Interviewer: An arginine on one helix of our target, a bacterial GIY-YIG domain-containing protein, sits among glutamates where a nanobody's loops meet.

The target is: MDTWNVYMVRCSDSSLYTGIAMDVARRVGEHNTNDVLAARYTRARRPVTLVYQEKYDTRSEASIREYEIKQMGRKEKLMLLDAHLALK

The starting nanobody is: QVQLVESGGGLVQTGGSLRLSCAASGRTSLVASMGWFRQAPGKEREFVSSIKRIGGRTFYANSVKGRFTISRDNAKNTVYLQMNSLKAEDTAVYYCAAALYWTDSYGLPEAYNYWGQGTQVTVSS

Here is the predicted structure of the unmutated complex.
Amino acid sequence: MDTWNVYMVRCSDSSLYTGIAMDVARRVGEHNTNDVLAARYTRARRPVTLVYQEKYDTRSEASIREYEIKQMGRKEKLMLLDAHLALK
Amino acid sequence: QVQLVESGGGLVQTGGSLRLSCAASGRTSLVASMGWFRQAPGKEREFVSSIKRIGGRTFYANSVKGRFTISRDNAKNTVYLQMNSLKAEDTAVYYCAAALYWTDSYGLPEAYNYWGQGTQVTVSS
Repeated sequence: MDTWNVYMVRCSDSSLYTGIAMDVARRVGEHNTNDVLAARYTRARRPVTLVYQEKYDTRSEASIREYEIKQMGRKEKLMLLDAHLALK
Repeated sequence: QVQLVESGGGLVQTGGSLRLSCAASGRTSLVASMGWFRQAPGKEREFVSSIKRIGGRTFYANSVKGRFTISRDNAKNTVYLQMNSLKAEDTAVYYCAAALYWTDSYGLPEAYNYWGQGTQVTVSS
């Protein structure tokens, strides 16, 4: 299955970082432990914790959603997190 | 903060057609998917159809496949349900719903965060 995901991690400073990945668990691990593959933002703010994950059929669709989420204010991002948690 | 307003319900004969509309307003970019549920007297609210906002993938209950078509007008933030070959058992209040988070459990009402007021569809012989 070629599933792409949009995800958010909460960083050590409580900020939210948005990305896309096919294997979210592996990507979050990279953020926390791999100095080459981690983003500069997350590497500086370890540990990071997965708080949101949303599935899409293609990388293009996930990228569109990633862009939308990055344009949101914190209040809107927290609304998405709350909706995600309510369904777990 | 998403508001949903349904329209297009009414009385129609068996074999007839009807088109429902659901206009979304407010912070519509928060919406991951929209769909339709229906509830007949004495029955639980049941899934009819849904559509993902990004990508436009559609889903249907088995009981309506081939007869109902869901579509979305991106410019108007409006979702439509075209209902053809209507049967008496399609009689129900039809509700529009919006989810902030899409899951494979899209057929469950608890997957949806916002609901419209409902519109009555009555199919008579």

Designer: That is target R65, which meets binder S29 in CDR1 and I54 in CDR2. All structures and binding effects here are computed predictions, not measurements.

Interviewer: What does T103L do in CDR3?

Designer: T103 rests against target L87. The mutant is predicted to bind worse. Leucine keeps that contact, but binder Y101 shifts its hydrogen bond from target Q53 to H84, so the bulk may disturb the loop.

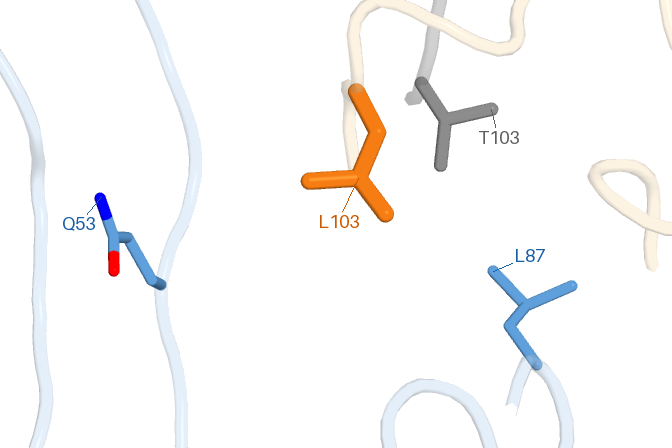
T103L is shown near target Q53 and L87, with the old side chain gray, the new orange and target residues blue. In every panel, a dashed line is a polar contact in that particular model; the description keeps to bonds found in a majority of the models.

Interviewer: And R27H+N113I?

Designer: R27 in CDR1 forms a salt bridge with target E76, while N113 in CDR3 grazes target A83. Predicted affinity is about unchanged, so the baseline stays. The bridge disappears and I113 has no steady partner, though new contacts elsewhere may compensate.

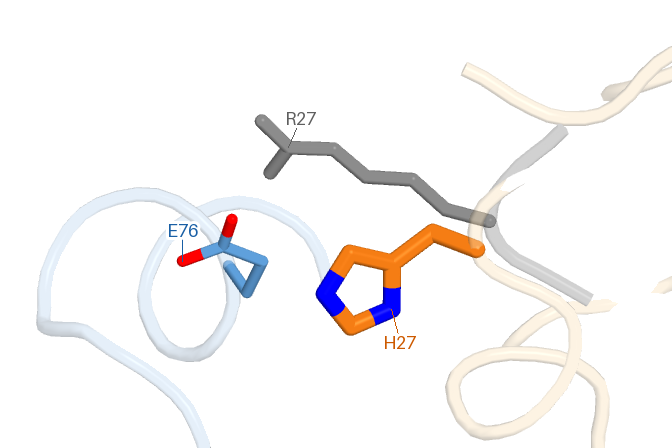
R27H is shown beside target E76.

Interviewer: What about Y101V?

Designer: Y101 in CDR3 lies against target Y52, Q53, E54, A83, H84 and L87, hydrogen-bonding to Q53's backbone. The replacement is expected to enhance affinity and becomes the baseline. Valine keeps all those partners except Q53. Binder L30 and L100 gain backbone hydrogen bonds to target R65, and binder K52 meets target Y56. A compact hydrophobic side chain may let the loops settle better.

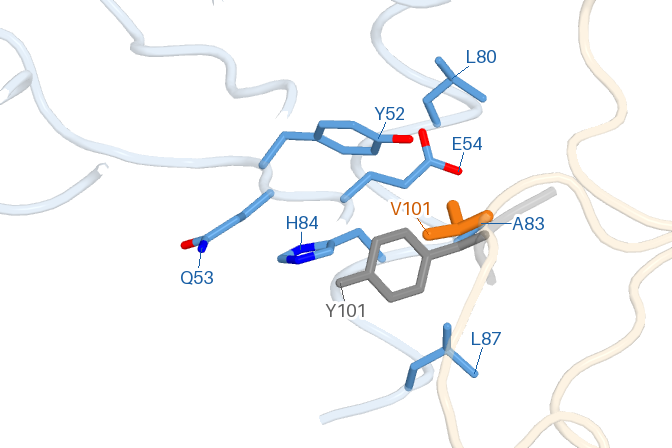
Y101V is shown among target Y52, E54, A83, H84 and L87.

Interviewer: How does A32Q+R53Y fare?

Designer: A32 in CDR1 skims target E54, Y56 and R65. R53 in CDR2 pairs with target E68, despite lying near positive R65. This mutant is predicted to bind far worse. Q32 leans on R65, but Y53 finds no steady partner. Either the lost salt bridge or crowding by glutamine could be responsible.

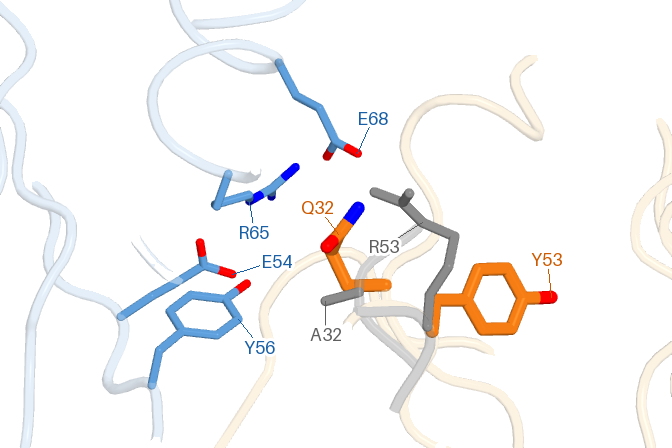
A32Q+R53Y is shown with target E54, Y56, R65 and E68.

Interviewer: And R53W+W102R?

Designer: R53 bridges to target E68, while W102 in CDR3 meets target E54 through packing and a backbone hydrogen bond. Reduced affinity is expected. R102 keeps those contacts and reaches target Y56 and K55's backbone, but W53 disengages, and binder R57 loses target D57. The broken salt bridges may outweigh the gains.

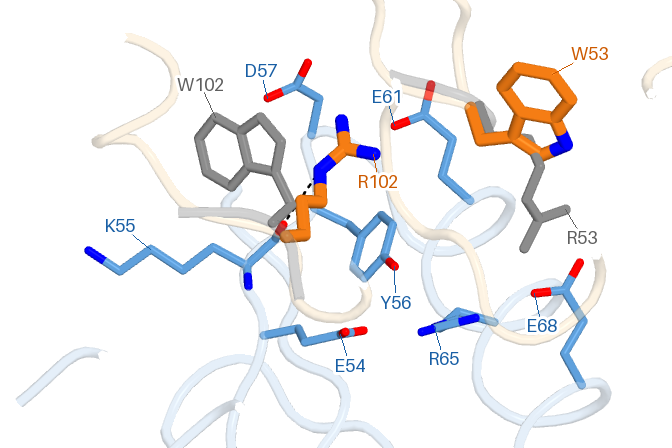
R53W+W102R is shown with target E54, K55, Y56, R65 and E68.

Interviewer: What happens with S29D+L100F?

Designer: Both original residues make backbone hydrogen bonds to target R65, and L100 in CDR3 also touches target A83. The pair is predicted to bind worse. Those bonds survive and phenylalanine reaches target M79 and L80, but binder V101 loses target A83 and L87. The ring may displace its neighbour, though aspartate could also contribute.

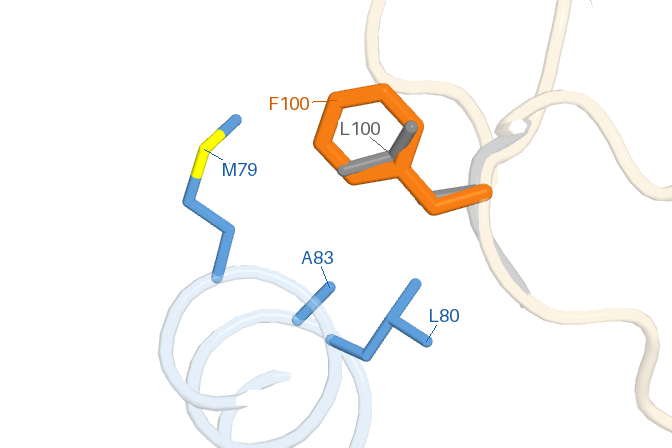
L100F is shown against target M79, L80 and A83.

Interviewer: What about R57K in CDR2?

Designer: Binder R57 forms a salt bridge with target D57. Predicted binding is similar, and arginine stays. Lysine preserves the bridge, suggesting either positive side chain serves.

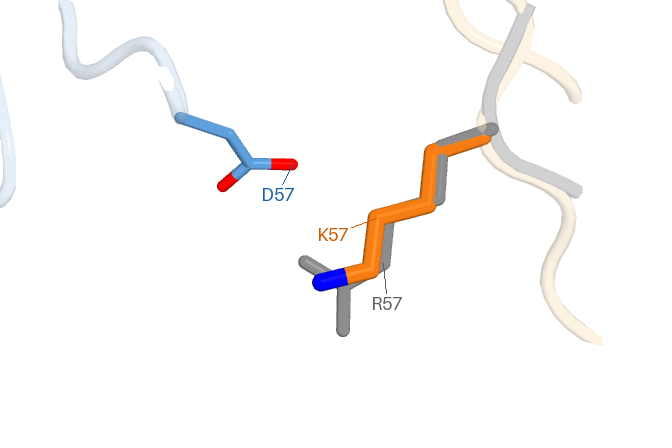
R57K is shown beside target D57.

Interviewer: And R27D+E110N?

Designer: R27 pairs with target E76, and E110 in CDR3 brushes target L87. Expected affinity hardly moves, so neither replacement is kept. N110 remains marginal and D27 loses E76, again suggesting that bridge is dispensable.

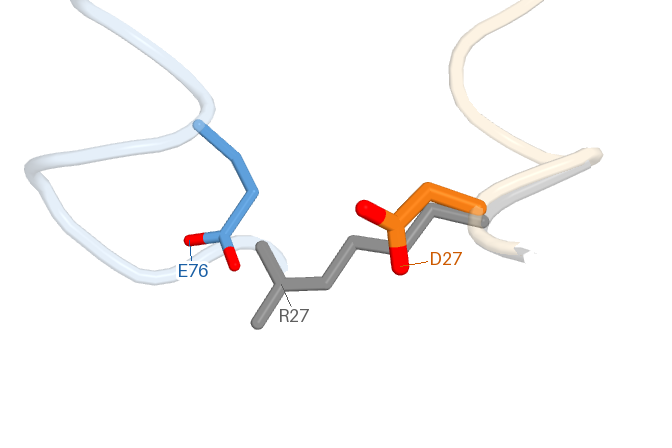
R27D is shown near target E76.

Interviewer: What does E110K do?

Designer: E110 only skirts target L87. The mutant is predicted to bind about equally well, leaving the baseline in place. Lysine is just as peripheral, which may explain why reversing the charge matters little.

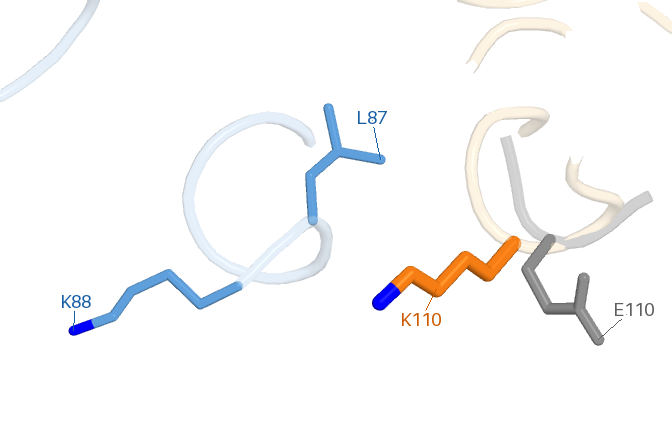
E110K is shown near target L87 and K88.

Interviewer: How about V101Y+D104N?

Designer: V101 sits between the target's strand and its H84 helix, and D104 in CDR3 forms a salt bridge with target K55. Together the replacements are expected to reduce affinity. Tyrosine regains target Q53, but binder L100 and W102 lose backbone hydrogen bonds, and N104 loses the bridge. This fits the earlier preference for valine, although D104N's share is unknown.

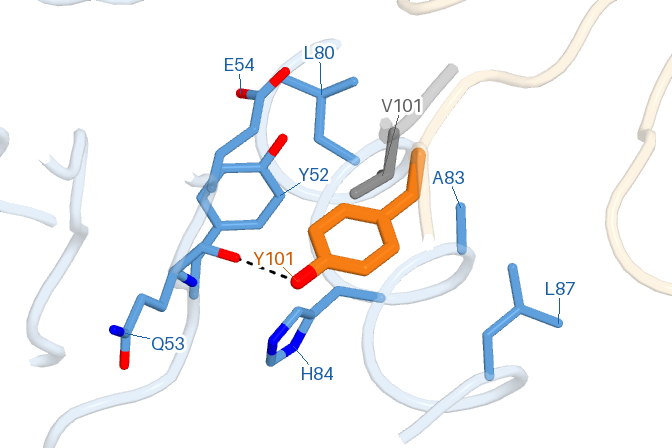
V101Y is shown among target Y52, Q53, E54, H84 and L87.

Interviewer: And R53N+D104E?

Designer: The original residues pair with target E68 and K55, respectively. The prediction is worse binding. Neither replacement holds a steady contact: asparagine lacks the charge, and glutamate may have an unsuitable reach. Their effects cannot be separated.

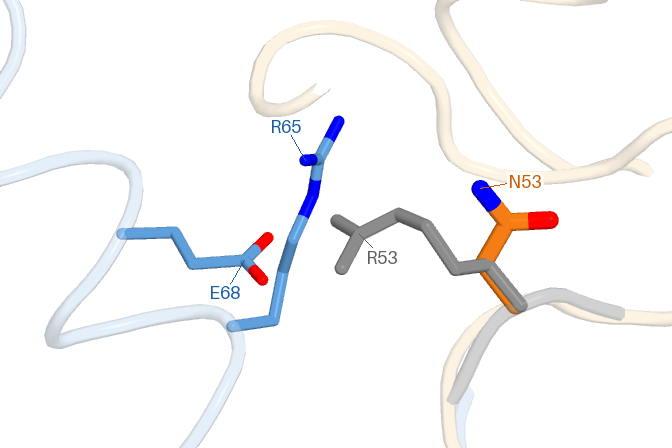
R53N is shown with target R65 and E68.

Interviewer: What comes of S29Q+W102K?

Designer: S29 and W102 make backbone hydrogen bonds to target R65 and E54, respectively. Affinity is expected to fall sharply. Q29 keeps its bond, while K102 trades its own for one to target K55's backbone. Binder L30, K52 and V101 also lose contacts, suggesting a disturbance across the loops.

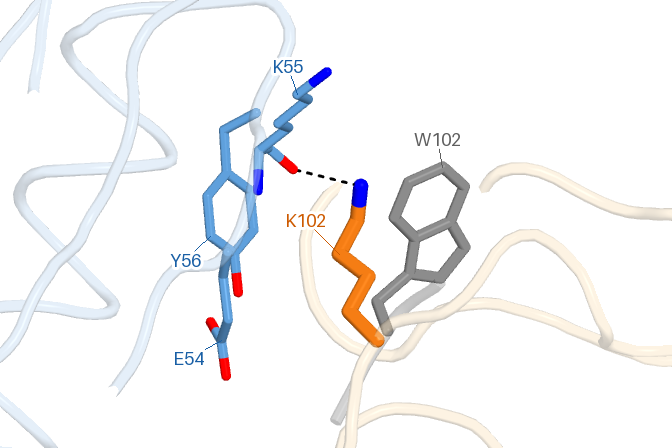
W102K is shown along target E54, K55 and Y56.

Interviewer: What about K52N in CDR2?

Designer: Binder K52 lies against target Y56. This mutant is predicted to bind much worse. Asparagine makes no lasting contact, probably because it lacks the long hydrocarbon stretch that lysine can lay against an aromatic ring.

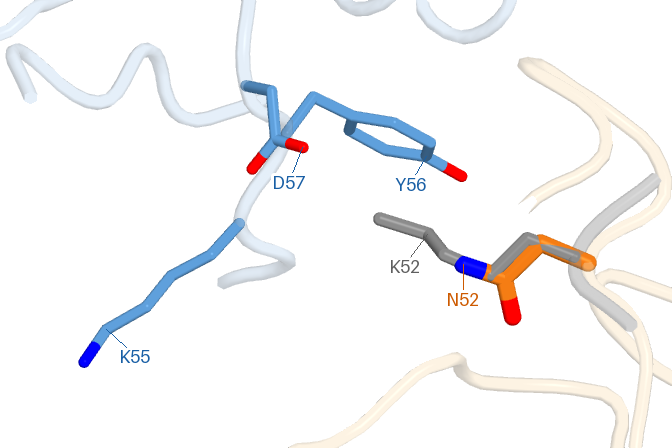
K52N is shown near target K55, Y56 and D57.

Interviewer: And T103S+E110K?

Designer: T103 rests on target L87, which E110 just brushes. The mutant is predicted to bind better, and both replacements join the baseline. S103 and K110 each only graze L87, so the contacts do not explain the gain. Since E110K alone is neutral and T103L unfavourable, a smaller residue at 103 plausibly helps, perhaps together with the lysine.

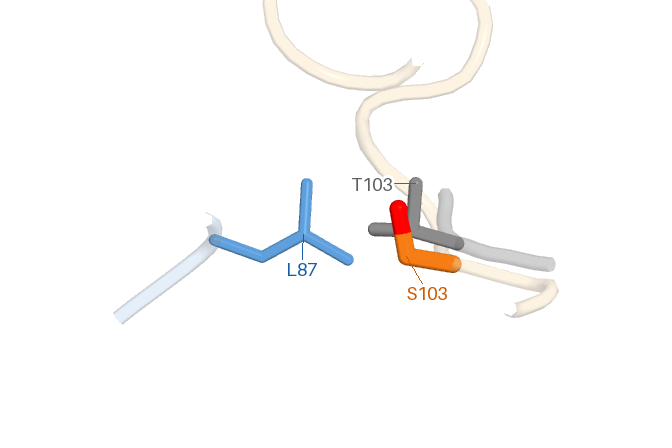
T103S is shown beside target L87.

Interviewer: How does K52Y+G55Y fare?

Designer: In CDR2, K52 contacts target Y56, and G55 lightly touches target E61. A large reduction in affinity is expected. The nanobody cannot be placed reliably, so its new contacts are unknown. Two added rings might overcrowd the loop.

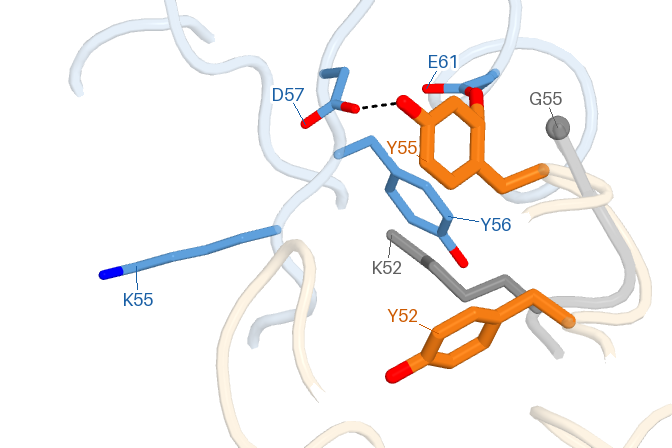
K52Y+G55Y is shown with target K55, Y56, D57 and E61.

Interviewer: And I54Q?

Designer: Binder I54 nestles among target Y56, E61, I64 and R65. The mutant is predicted to bind far worse. Glutamine gains a hydrogen bond to target E68 but loses its packing against R65. Despite the surrounding charges, this spot seems to prefer a hydrophobic side chain.

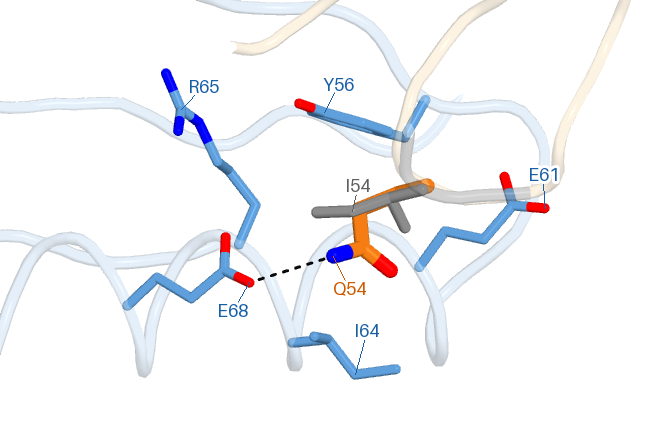
I54Q is shown among target Y56, E61, I64, R65 and E68.

Interviewer: Which design is best overall?

Designer: Y101V+T103S+E110K is predicted to bind far better than the start, with a confidently modelled interface.

Its sequence is: QVQLVESGGGLVQTGGSLRLSCAASGRTSLVASMGWFRQAPGKEREFVSSIKRIGGRTFYANSVKGRFTISRDNAKNTVYLQMNSLKAEDTAVYYCAAALVWSDSYGLPKAYNYWGQGTQVTVSS

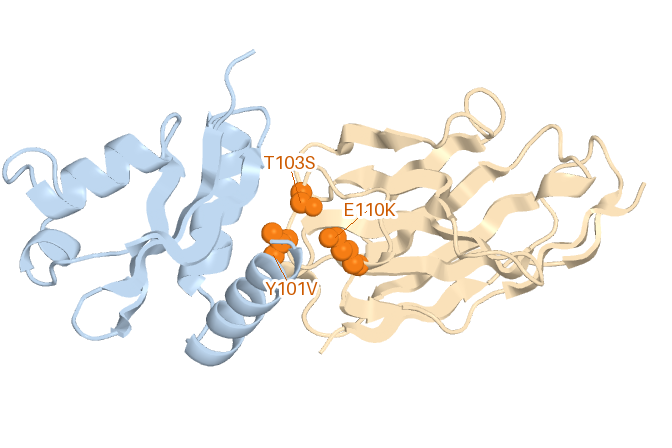
The whole final complex is shown with the target pale blue, the binder pale orange and the changed side chains as orange spheres.

Interviewer: What does this target want from a binder?

Designer: In CDR2, the predictions favor hydrophobic I54 against target Y56, I64 and R65, and long K52 against target Y56. In CDR3, they favor compact valine at 101 and probably small serine at 103. Binder S29, L30 and L100 hold target R65 through backbone hydrogen bonds.

Paired replacements suggest, less firmly, keeping positive R53 for target E68, aromatic W102 for target E54 and aspartate at 104 for target K55. Binder positions 27 and 110 appear tolerant, and 57 accepts arginine or lysine. The predictions discourage a polar residue at 54, a short one at 52, and extra bulk at 101, 103 and possibly 100, where added contacts can come at the expense of existing ones.